# Editing a minibinder against a Flavobacterium Imm42 family immunity protein

The starting design was a helical minibinder of 72 residues, modeled against an Imm42 family immunity protein from Flavobacterium. Nothing was measured experimentally; all structures and binding outcomes were computed predictions.

Starting design: MSFREKLDALHTVKLYARIAAKMRREGYSREDALEIAKEEVGEEAYELLMKYLSSGHPEIKRDYRDVVEPIR

Target: MEIDDQTVEYIGENDGFFIRYLLIKNDPNFAFCHLFLNGQIIGDQNEACYLVTWLSSMRNVKERIADNSKLLYHREFFNRNDQELFELILKSNELKNDFNIESDYLPVLENEVWNNCHISIDETTDAYLIMMLEIDDKIKFLWKGWRQPCAIDKISRLYSVVIDKKVIIETIEKVLSKLQPSNN

Predicted structure:
Amino acid sequence: MEIDDQTVEYIGENDGFFIRYLLIKNDPNFAFCHLFLNGQIIGDQNEACYLVTWLSSMRNVKERIADNSKLLYHREFFNRNDQELFELILKSNELKNDFNIESDYLPVLENEVWNNCHISIDETTDAYLIMMLEIDDKIKFLWKGWRQPCAIDKISRLYSVVIDKKVIIETIEKVLSKLQPSNN
Amino acid sequence: MSFREKLDALHTVKLYARIAAKMRREGYSREDALEIAKEEVGEEAYELLMKYLSSGHPEIKRDYRDVVEPIR
Repeated sequence: MEIDDQTVEYIGENDGFFIRYLLIKNDPNFAFCHLFLNGQIIGDQNEACYLVTWLSSMRNVKERIADNSKLLYHREFFNRNDQELFELILKSNELKNDFNIESDYLPVLENEVWNNCHISIDETTDAYLIMMLEIDDKIKFLWKGWRQPCAIDKISRLYSVVIDKKVIIETIEKVLSKLQPSNN
Repeated sequence: MSFREKLDALHTVKLYARIAAKMRREGYSREDALEIAKEEVGEEAYELLMKYLSSGHPEIKRDYRDVVEPIR
């Protein structure tokens, strides 16, 4: 794998939330695009992304935060730790199965909670379960790797970071401006 | 099918849908794009993609619109 830092671009000033990308000169529909949460790559650095899909997913994350952030909150999120929050969102999934649910005492919330809080970016991030929710007017991201390939030392370990909404929105707006000159 | 198995199936569908979507953007008709993708990945993966398209799976519908739209 070649690492060439002079053609790699970074978007975002916050170490908790930034984007790294590398364009592919002979394939304009693909790029290596990576979201970083709390310094961890979310994705597979060895896999190019279909750029249309990856950018569409970033726009969706921005729109959910900017225009629909009330849907990222639920009253059952109050005073919960990260493991409980992750399991509340996971348990609301109608298709849930064997994902080591440890908090049997937690209620099963409506399926809209999963739909509102779960993030799927593209196939390069499918080894991760990624969620976002609102806490105190900020966004908490929760994620774990559940299979390879992922860049996590211990699969199934839960990670989190809290990021200001403005940071997320501005970072995504910058990458969309750089990479998505026209969608039509 | 378990949740993990559904995640793996969706992943497989996405890999195949992006081939078809790429071919559409390179100028192939929807019909030709789907045929190229089927030849790359086999009939079983194609059948699964068509199942996900017909059910209106939100990720496939959102992200692979170029494959979802009918031929015109």

Binder helix 1 made most of the interface. Its Phe3 sat among target Leu90, Leu95, Phe99, Trp114 and Leu129, and its Leu7 rested on target Trp146. Binder Asp8 paired with target Arg147, while binder His11, Lys14 and Arg18 faced the target's acidic Glu123 and Asp126. The far end of the helix covered target Phe30 and Tyr50. Helix 4 added contacts with target Thr53, Ser120 and Glu123.

## Ser2Gly and Asp8Lys

The variant modeled here was Ser2Gly with Asp8Lys, and it appeared to impair binding relative to the starting design, which remained the reference. It could not be placed reliably. Binder Ser2 had made no lasting contact, but the charge reversal at position 8 probably turned the salt bridge with target Arg147 into repulsion.

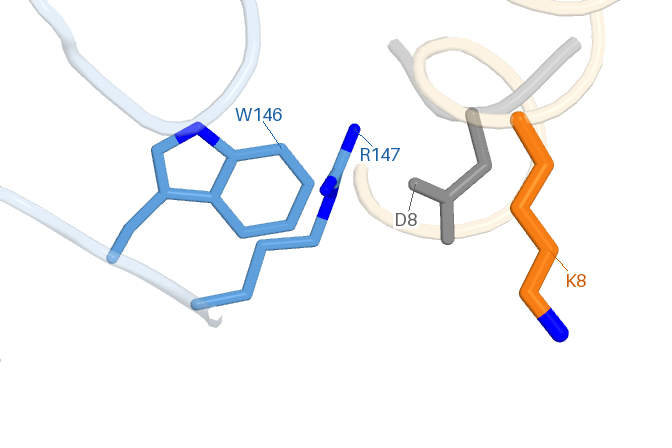
Asp8Lys laid onto the earlier pose, with the old side chain gray, the new one orange, and target Trp146 and Arg147 blue. These views use one predicted model apiece and draw its polar contacts as dashes; the text follows the consensus of the predictions, so the two can differ.

## Arg25Lys and His57Asn

Taken as a whole, the Arg25Lys and His57Asn variant was predicted to bind far more tightly, and it became the reference. Binder Arg25 had rested on target Tyr50, whereas lysine only grazed target Asn26 and Asp27. Binder loop residue 57, previously free, now brushed target Glu94.

The pose also shifted. Binder Phe3 gained a backbone-to-backbone hydrogen bond with target Lys96, and binder Leu7 and Lys14 reached target Leu129 and Thr53, respectively. Losses included the salt bridge from binder Lys22 to target Asp27. The new seating probably mattered more than either edit's own faint contacts.

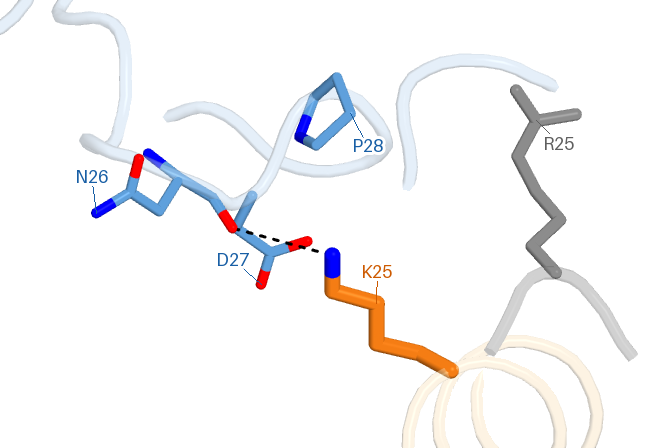
Arg25Lys near target Asn26, Asp27 and Pro28, with the old binder laid onto the new pose.

## Leu7Phe and Ala17Gln

Swapped into the reference, Leu7Phe and Ala17Gln greatly impaired predicted binding and were dropped. Binder Phe7 kept target Leu129 and Trp146 but exchanged Phe99 for Asp126 and Arg147, while binder Gln17 leaned on target Tyr50. Binder Ser2 lost a hydrogen bond to target Asp98. The added bulk may have disturbed the helix's fit.

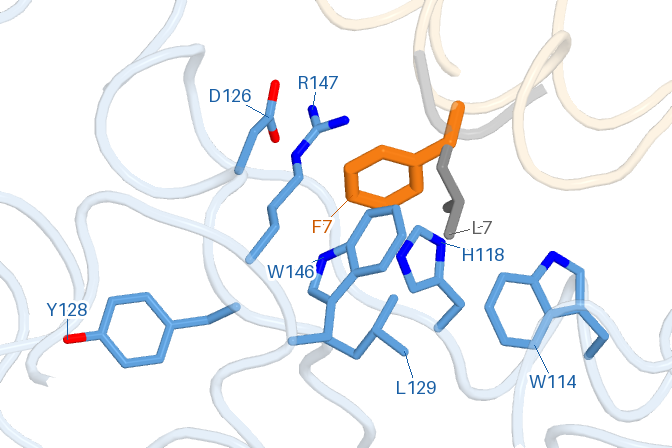
Leu7Phe among target Asp126, Leu129, Trp146 and Arg147.

## Leu15Ser and Val67Ser

Put simply, Leu15Ser and Val67Ser made the binder stick more tightly in the model, and both were carried into the reference. Binder Leu15 had scarcely reached target Glu123, and binder Val67 had lain against target Thr53. Each serine now hydrogen-bonded to the same partner, suggesting that small hydroxyls suited these polar spots better than hydrocarbon.

Binder Lys14 also moved its packing from target Thr53 to Asp126, and binder Ala17 and Asp66 settled against target Tyr50 and Ser56, respectively.

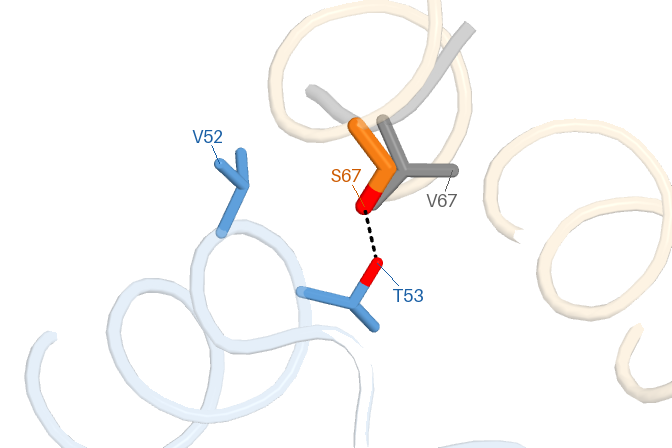
Val67Ser beside target Val52 and Thr53.

## Leu10His and Arg62Gln

Modeled together, Leu10His and Arg62Gln appeared to impair binding severely, so the reference stood. Binder Leu10 had skimmed target His118 and Asp126, and binder Arg62 had rested on target Asn60. No dependable pose emerged, and those modest contacts did not explain so large a loss.

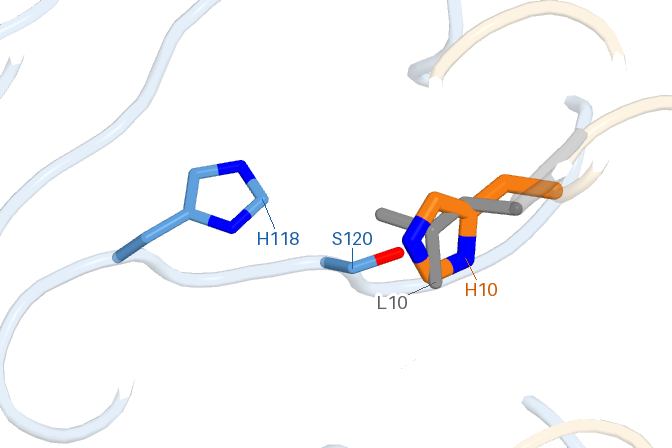
Leu10His near target His118 and Ser120.

## Lys6Tyr and His11Tyr

The Lys6Tyr and His11Tyr variant was expected to bind far less tightly than the reference and was set aside. Binder Tyr6 kept target Leu95 and added Trp114. Binder His11 had hydrogen-bonded to target Asp126 and Arg147; tyrosine lay against both but bonded only to the Asp126 backbone. Binder Lys14 lost its salt bridge to that aspartate, so extra aromatic contact apparently came at the expense of a polar network.

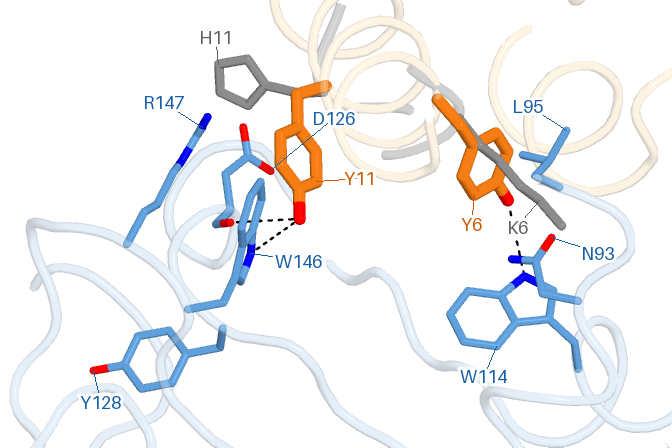
His11Tyr and Lys6Tyr with target Leu95, Trp114, Asp126 and Arg147.

## Lys25Ala and Glu59Asp

Introduced into the reference, Lys25Ala and Glu59Asp weakened computed binding and were not kept. In the reference, binder Lys25 hydrogen-bonded to the backbone of target Asn26, and binder Glu59 to target Trp114 and His118. Neither replacement held a steady contact. Aspartate preserved the charge but, being one carbon shorter, probably lacked the reach.

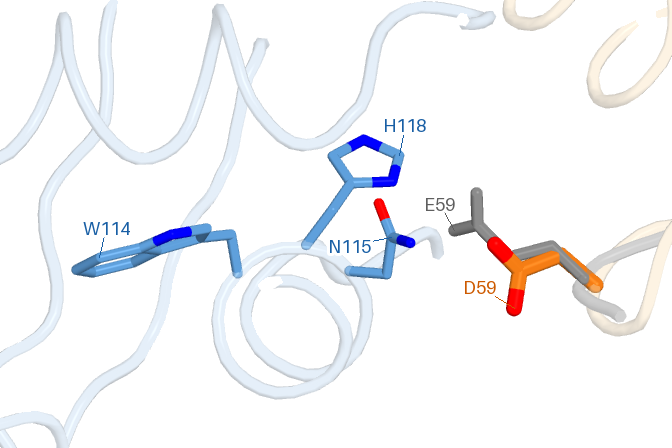
Glu59Asp beside target Trp114, Asn115 and His118.

## Met1Leu and Leu7Val

In short, Met1Leu and Leu7Val made the predicted grip much looser, and the reference stayed. Binder Leu1 lay against target Leu95, which methionine had only brushed. Binder Val7 kept target Trp146 but lost Leu129. Valine, shorter than leucine and less suited to a helix, may have underfilled this hydrophobic site.

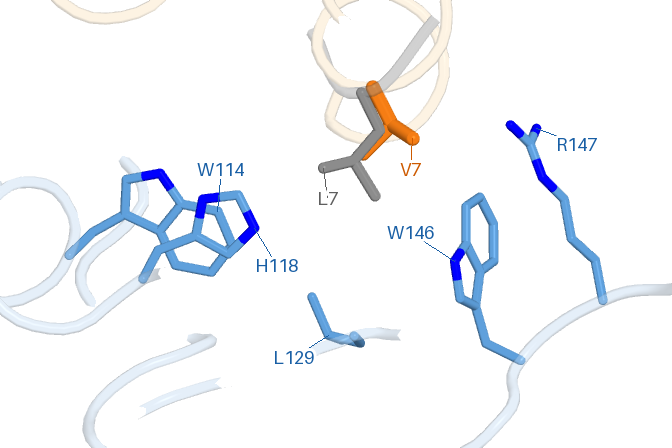
Leu7Val near target Trp114, Leu129 and Trp146.

## Leu7Met and Glu59Lys

This model combined Leu7Met with Glu59Lys, which appeared to impair binding; neither was retained. Binder Met7 preserved leucine's contacts and added target His118. Binder Lys59 traded glutamate's hydrogen bonds for one to the backbone of target Asn115 and sat close to target Arg64. Repulsion between those positive charges plausibly contributed.

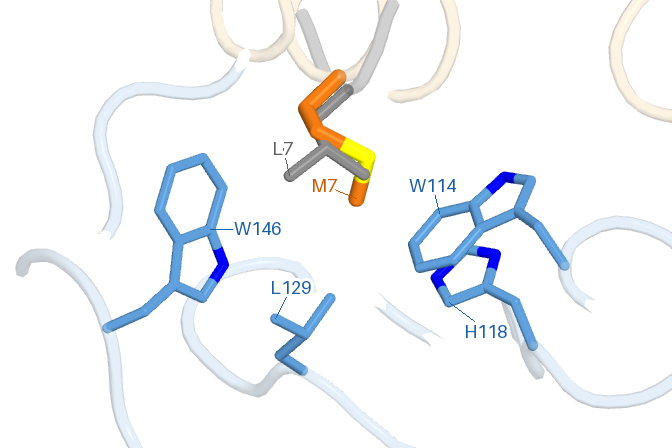
Leu7Met among target Trp114, His118, Leu129 and Trp146.

## His11Asn and Ile71Leu

Taken together, His11Asn and Ile71Leu were predicted to give much weaker binding than the reference and were discarded. Either residue at binder position 71 merely grazed target Tyr50. Binder Asn11 still touched target Asp126 but lacked histidine's hydrogen bonds to target Asp126 and Arg147, making it the likelier cause.

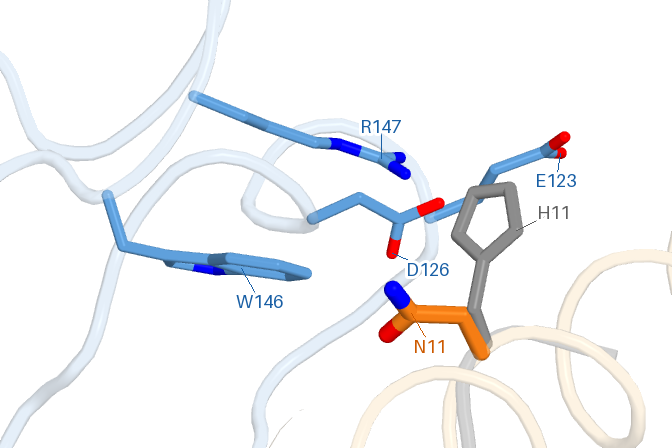
His11Asn with target Glu123, Asp126, Trp146 and Arg147.

## Arg4Ala and Lys25Glu

Placed in the reference, Arg4Ala and Lys25Glu sharply reduced modeled binding and were dropped. Binder Ala4 lost arginine's contacts with target Asp98 and Trp146. Binder Glu25 hydrogen-bonded to target Asn29 but brought negative charge near target Asp27. A restored salt bridge from binder Lys22 to that aspartate apparently could not compensate.

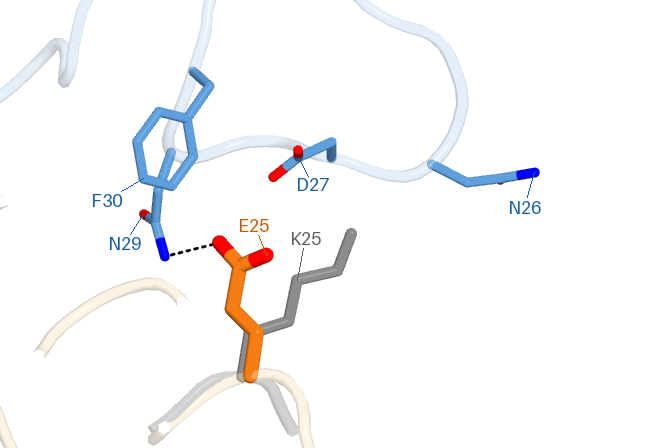
Lys25Glu near target Asn26, Asp27, Asn29 and Phe30.

## Leu7Ile and Ala17Ile

Simply stated, Leu7Ile and Ala17Ile made the binder stick far less tightly in the prediction, and the reference held. Binder Leu7 had fitted against target Leu129 and Trp146, and binder Ala17 against target Tyr50. The variant had no trustworthy pose, but branching close to the backbone may have crowded either site.

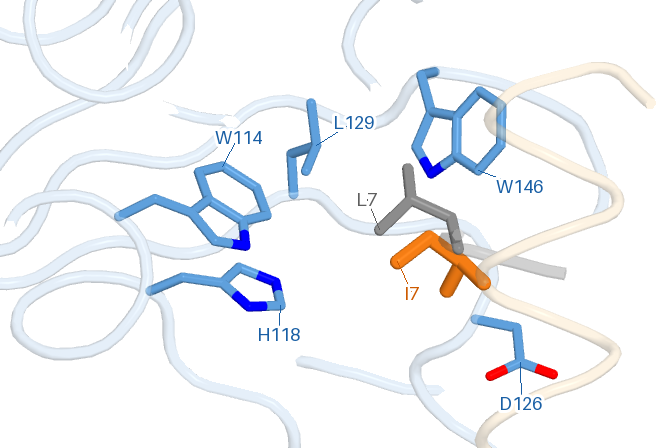
Leu7Ile near target Trp114, Leu129 and Trp146.

## Met1Val and Ala17Val

What was modeled here was Met1Val with Ala17Val, and it appeared to impair binding greatly; both were left behind. Binder Val1 lost faint contacts with target Leu95 and Lys96. Binder Val17 still met target Tyr50, but binder Arg18 no longer did, and binder Asp66 lost its packing on target Ser56. Valine may have propped the helix away from the ring.

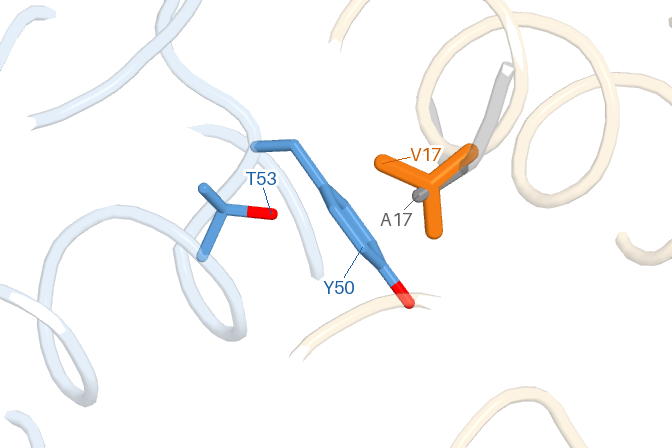
Ala17Val beside target Tyr50 and Thr53.

## Lys14Asn and Lys22Val

The Lys14Asn and Lys22Val variant was computed to bind far less tightly than the reference, which stood. Its placement was uncertain. Binder Lys14 had hydrogen-bonded to target Ser120, stretched along Asp122 and Glu123, and formed a salt bridge with Asp126; binder Lys22 had covered target Phe30. A short, neutral asparagine probably could not serve that acidic stretch.

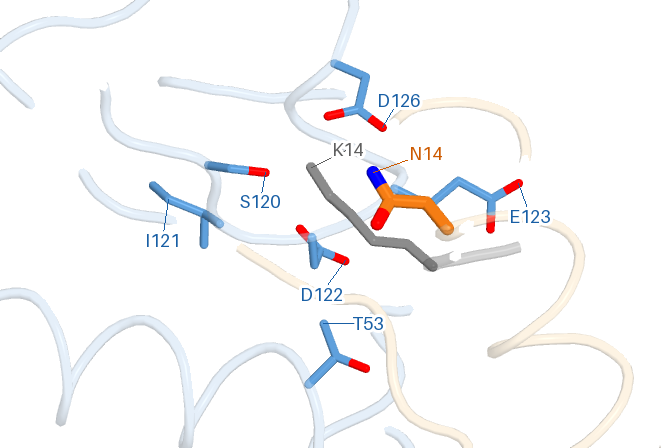
Lys14Asn laid onto the earlier pose, near target Ser120, Asp122, Glu123 and Asp126.

## Arg4Phe and Leu10Tyr

Swapped into the reference, Arg4Phe and Leu10Tyr strongly impaired predicted binding and were not adopted. Binder Arg4 had engaged target Asp98 and Trp146, while binder Leu10 had lightly touched target His118 and Asp126. Rigid rings may have fitted poorly, though no reliable pose was available to show it.

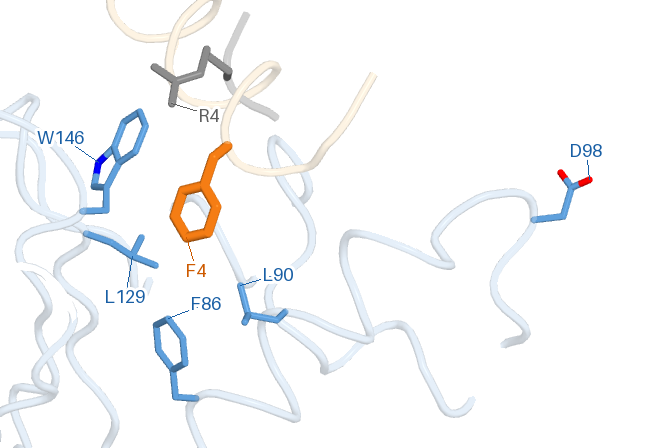
Arg4Phe near target Leu90, Asp98 and Trp146.

## Ala17Tyr and Lys25Ile

Put briefly, Ala17Tyr and Lys25Ile made modeled binding much weaker, leaving the reference unchanged. No convincing pose was found. Tyrosine was probably too large where binder Ala17 met target Tyr50, and isoleucine's side chain could not replace the hydrogen bond from binder Lys25 to target Asn26.

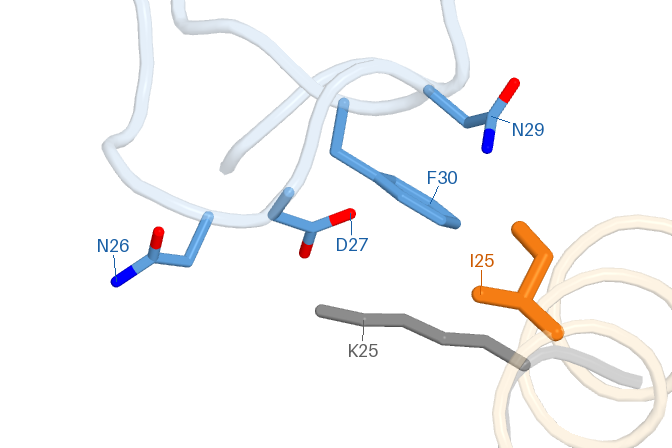
Lys25Ile beside target Asn26, Asp27, Asn29 and Phe30.

## Asp8Asn and Lys14Tyr

When modeled, Asp8Asn with Lys14Tyr appeared to impair binding severely, and neither was kept. The edits removed the binder's charges from the salt bridges to target Arg147 and Asp126, respectively. That offered a plausible reason, although the variant could not be positioned with confidence.

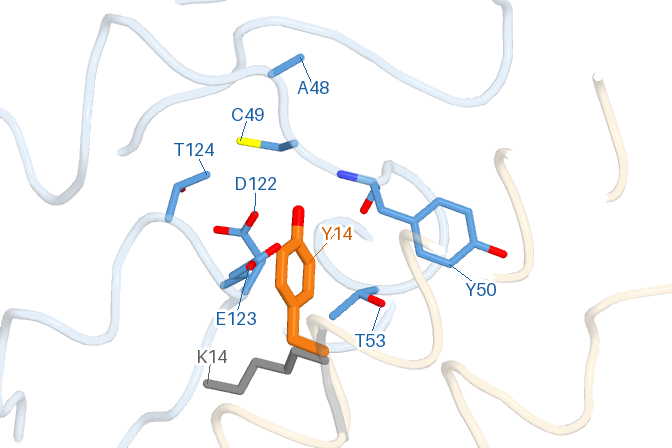
Lys14Tyr laid onto the earlier pose, near target Tyr50, Thr53, Asp122 and Glu123.

## Ala21Asp and Lys25Glu

As a pair, Ala21Asp and Lys25Glu were expected to leave binding far weaker than in the reference, and they were dropped. The pose was unresolved. Binder Ala21 had rested on target Tyr50, and binder Lys25 on target Asp27. Carboxylates probably suited neither the aromatic ring nor the acidic neighbor.

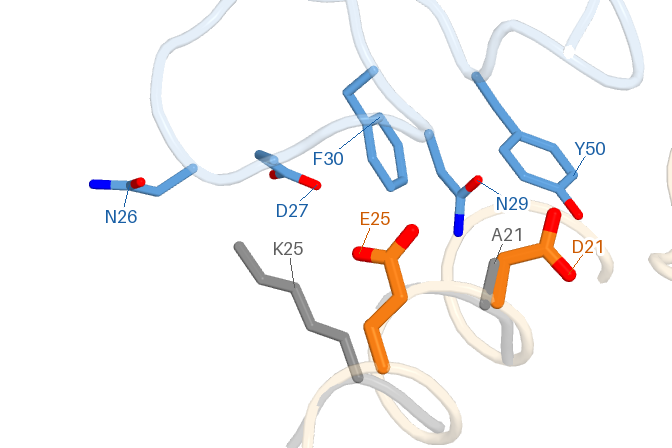
Lys25Glu and Ala21Asp laid onto the earlier pose, near target Asp27, Phe30 and Tyr50.

## The design with Leu15Ser, Arg25Lys, His57Asn and Val67Ser

The best design overall carried these four edits. It was predicted to bind far better than the start, with a confidently modeled interface.

Final design: MSFREKLDALHTVKSYARIAAKMRKEGYSREDALEIAKEEVGEEAYELLMKYLSSGNPEIKRDYRDSVEPIR

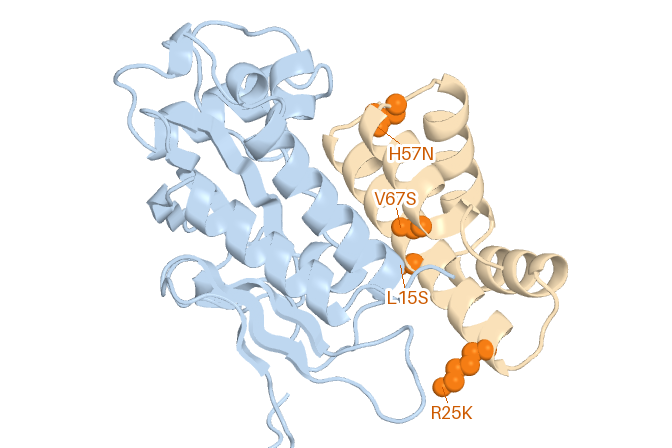
The final complex, with the target pale blue, the binder pale orange and the side chains that differ from the start as orange spheres.

## What this target wants from a binder

Because edits came in pairs, preferences at single positions remained inferences. The predictions favored a hydrophobic anchor early in helix 1, with binder Phe3 in the patch around target Phe99 and Trp114, and binder Arg4 and Leu7 on target Trp146. Every variant replacing Leu7 fared worse.

Midway along the helix, they favored matched charges and hydrogen bonds: binder Asp8 for target Arg147, binder His11 and Lys14 for target Asp126, and binder Ser15 and Arg18 for target Glu123. Farther on, they favored alanines at binder positions 17 and 21 against target Tyr50, and lysine at 25 beside target Asn26 and Asp27. On helix 4, they favored a glutamate at 59, long enough to reach target Trp114 and His118, and a small hydroxyl at 67 for target Thr53.

The predictions argued against added bulk at binder positions 10 and 17, negative charge at 21 and 25, positive charge at 8 and 59, and edits that broke the polar network around target Asp126 and Arg147.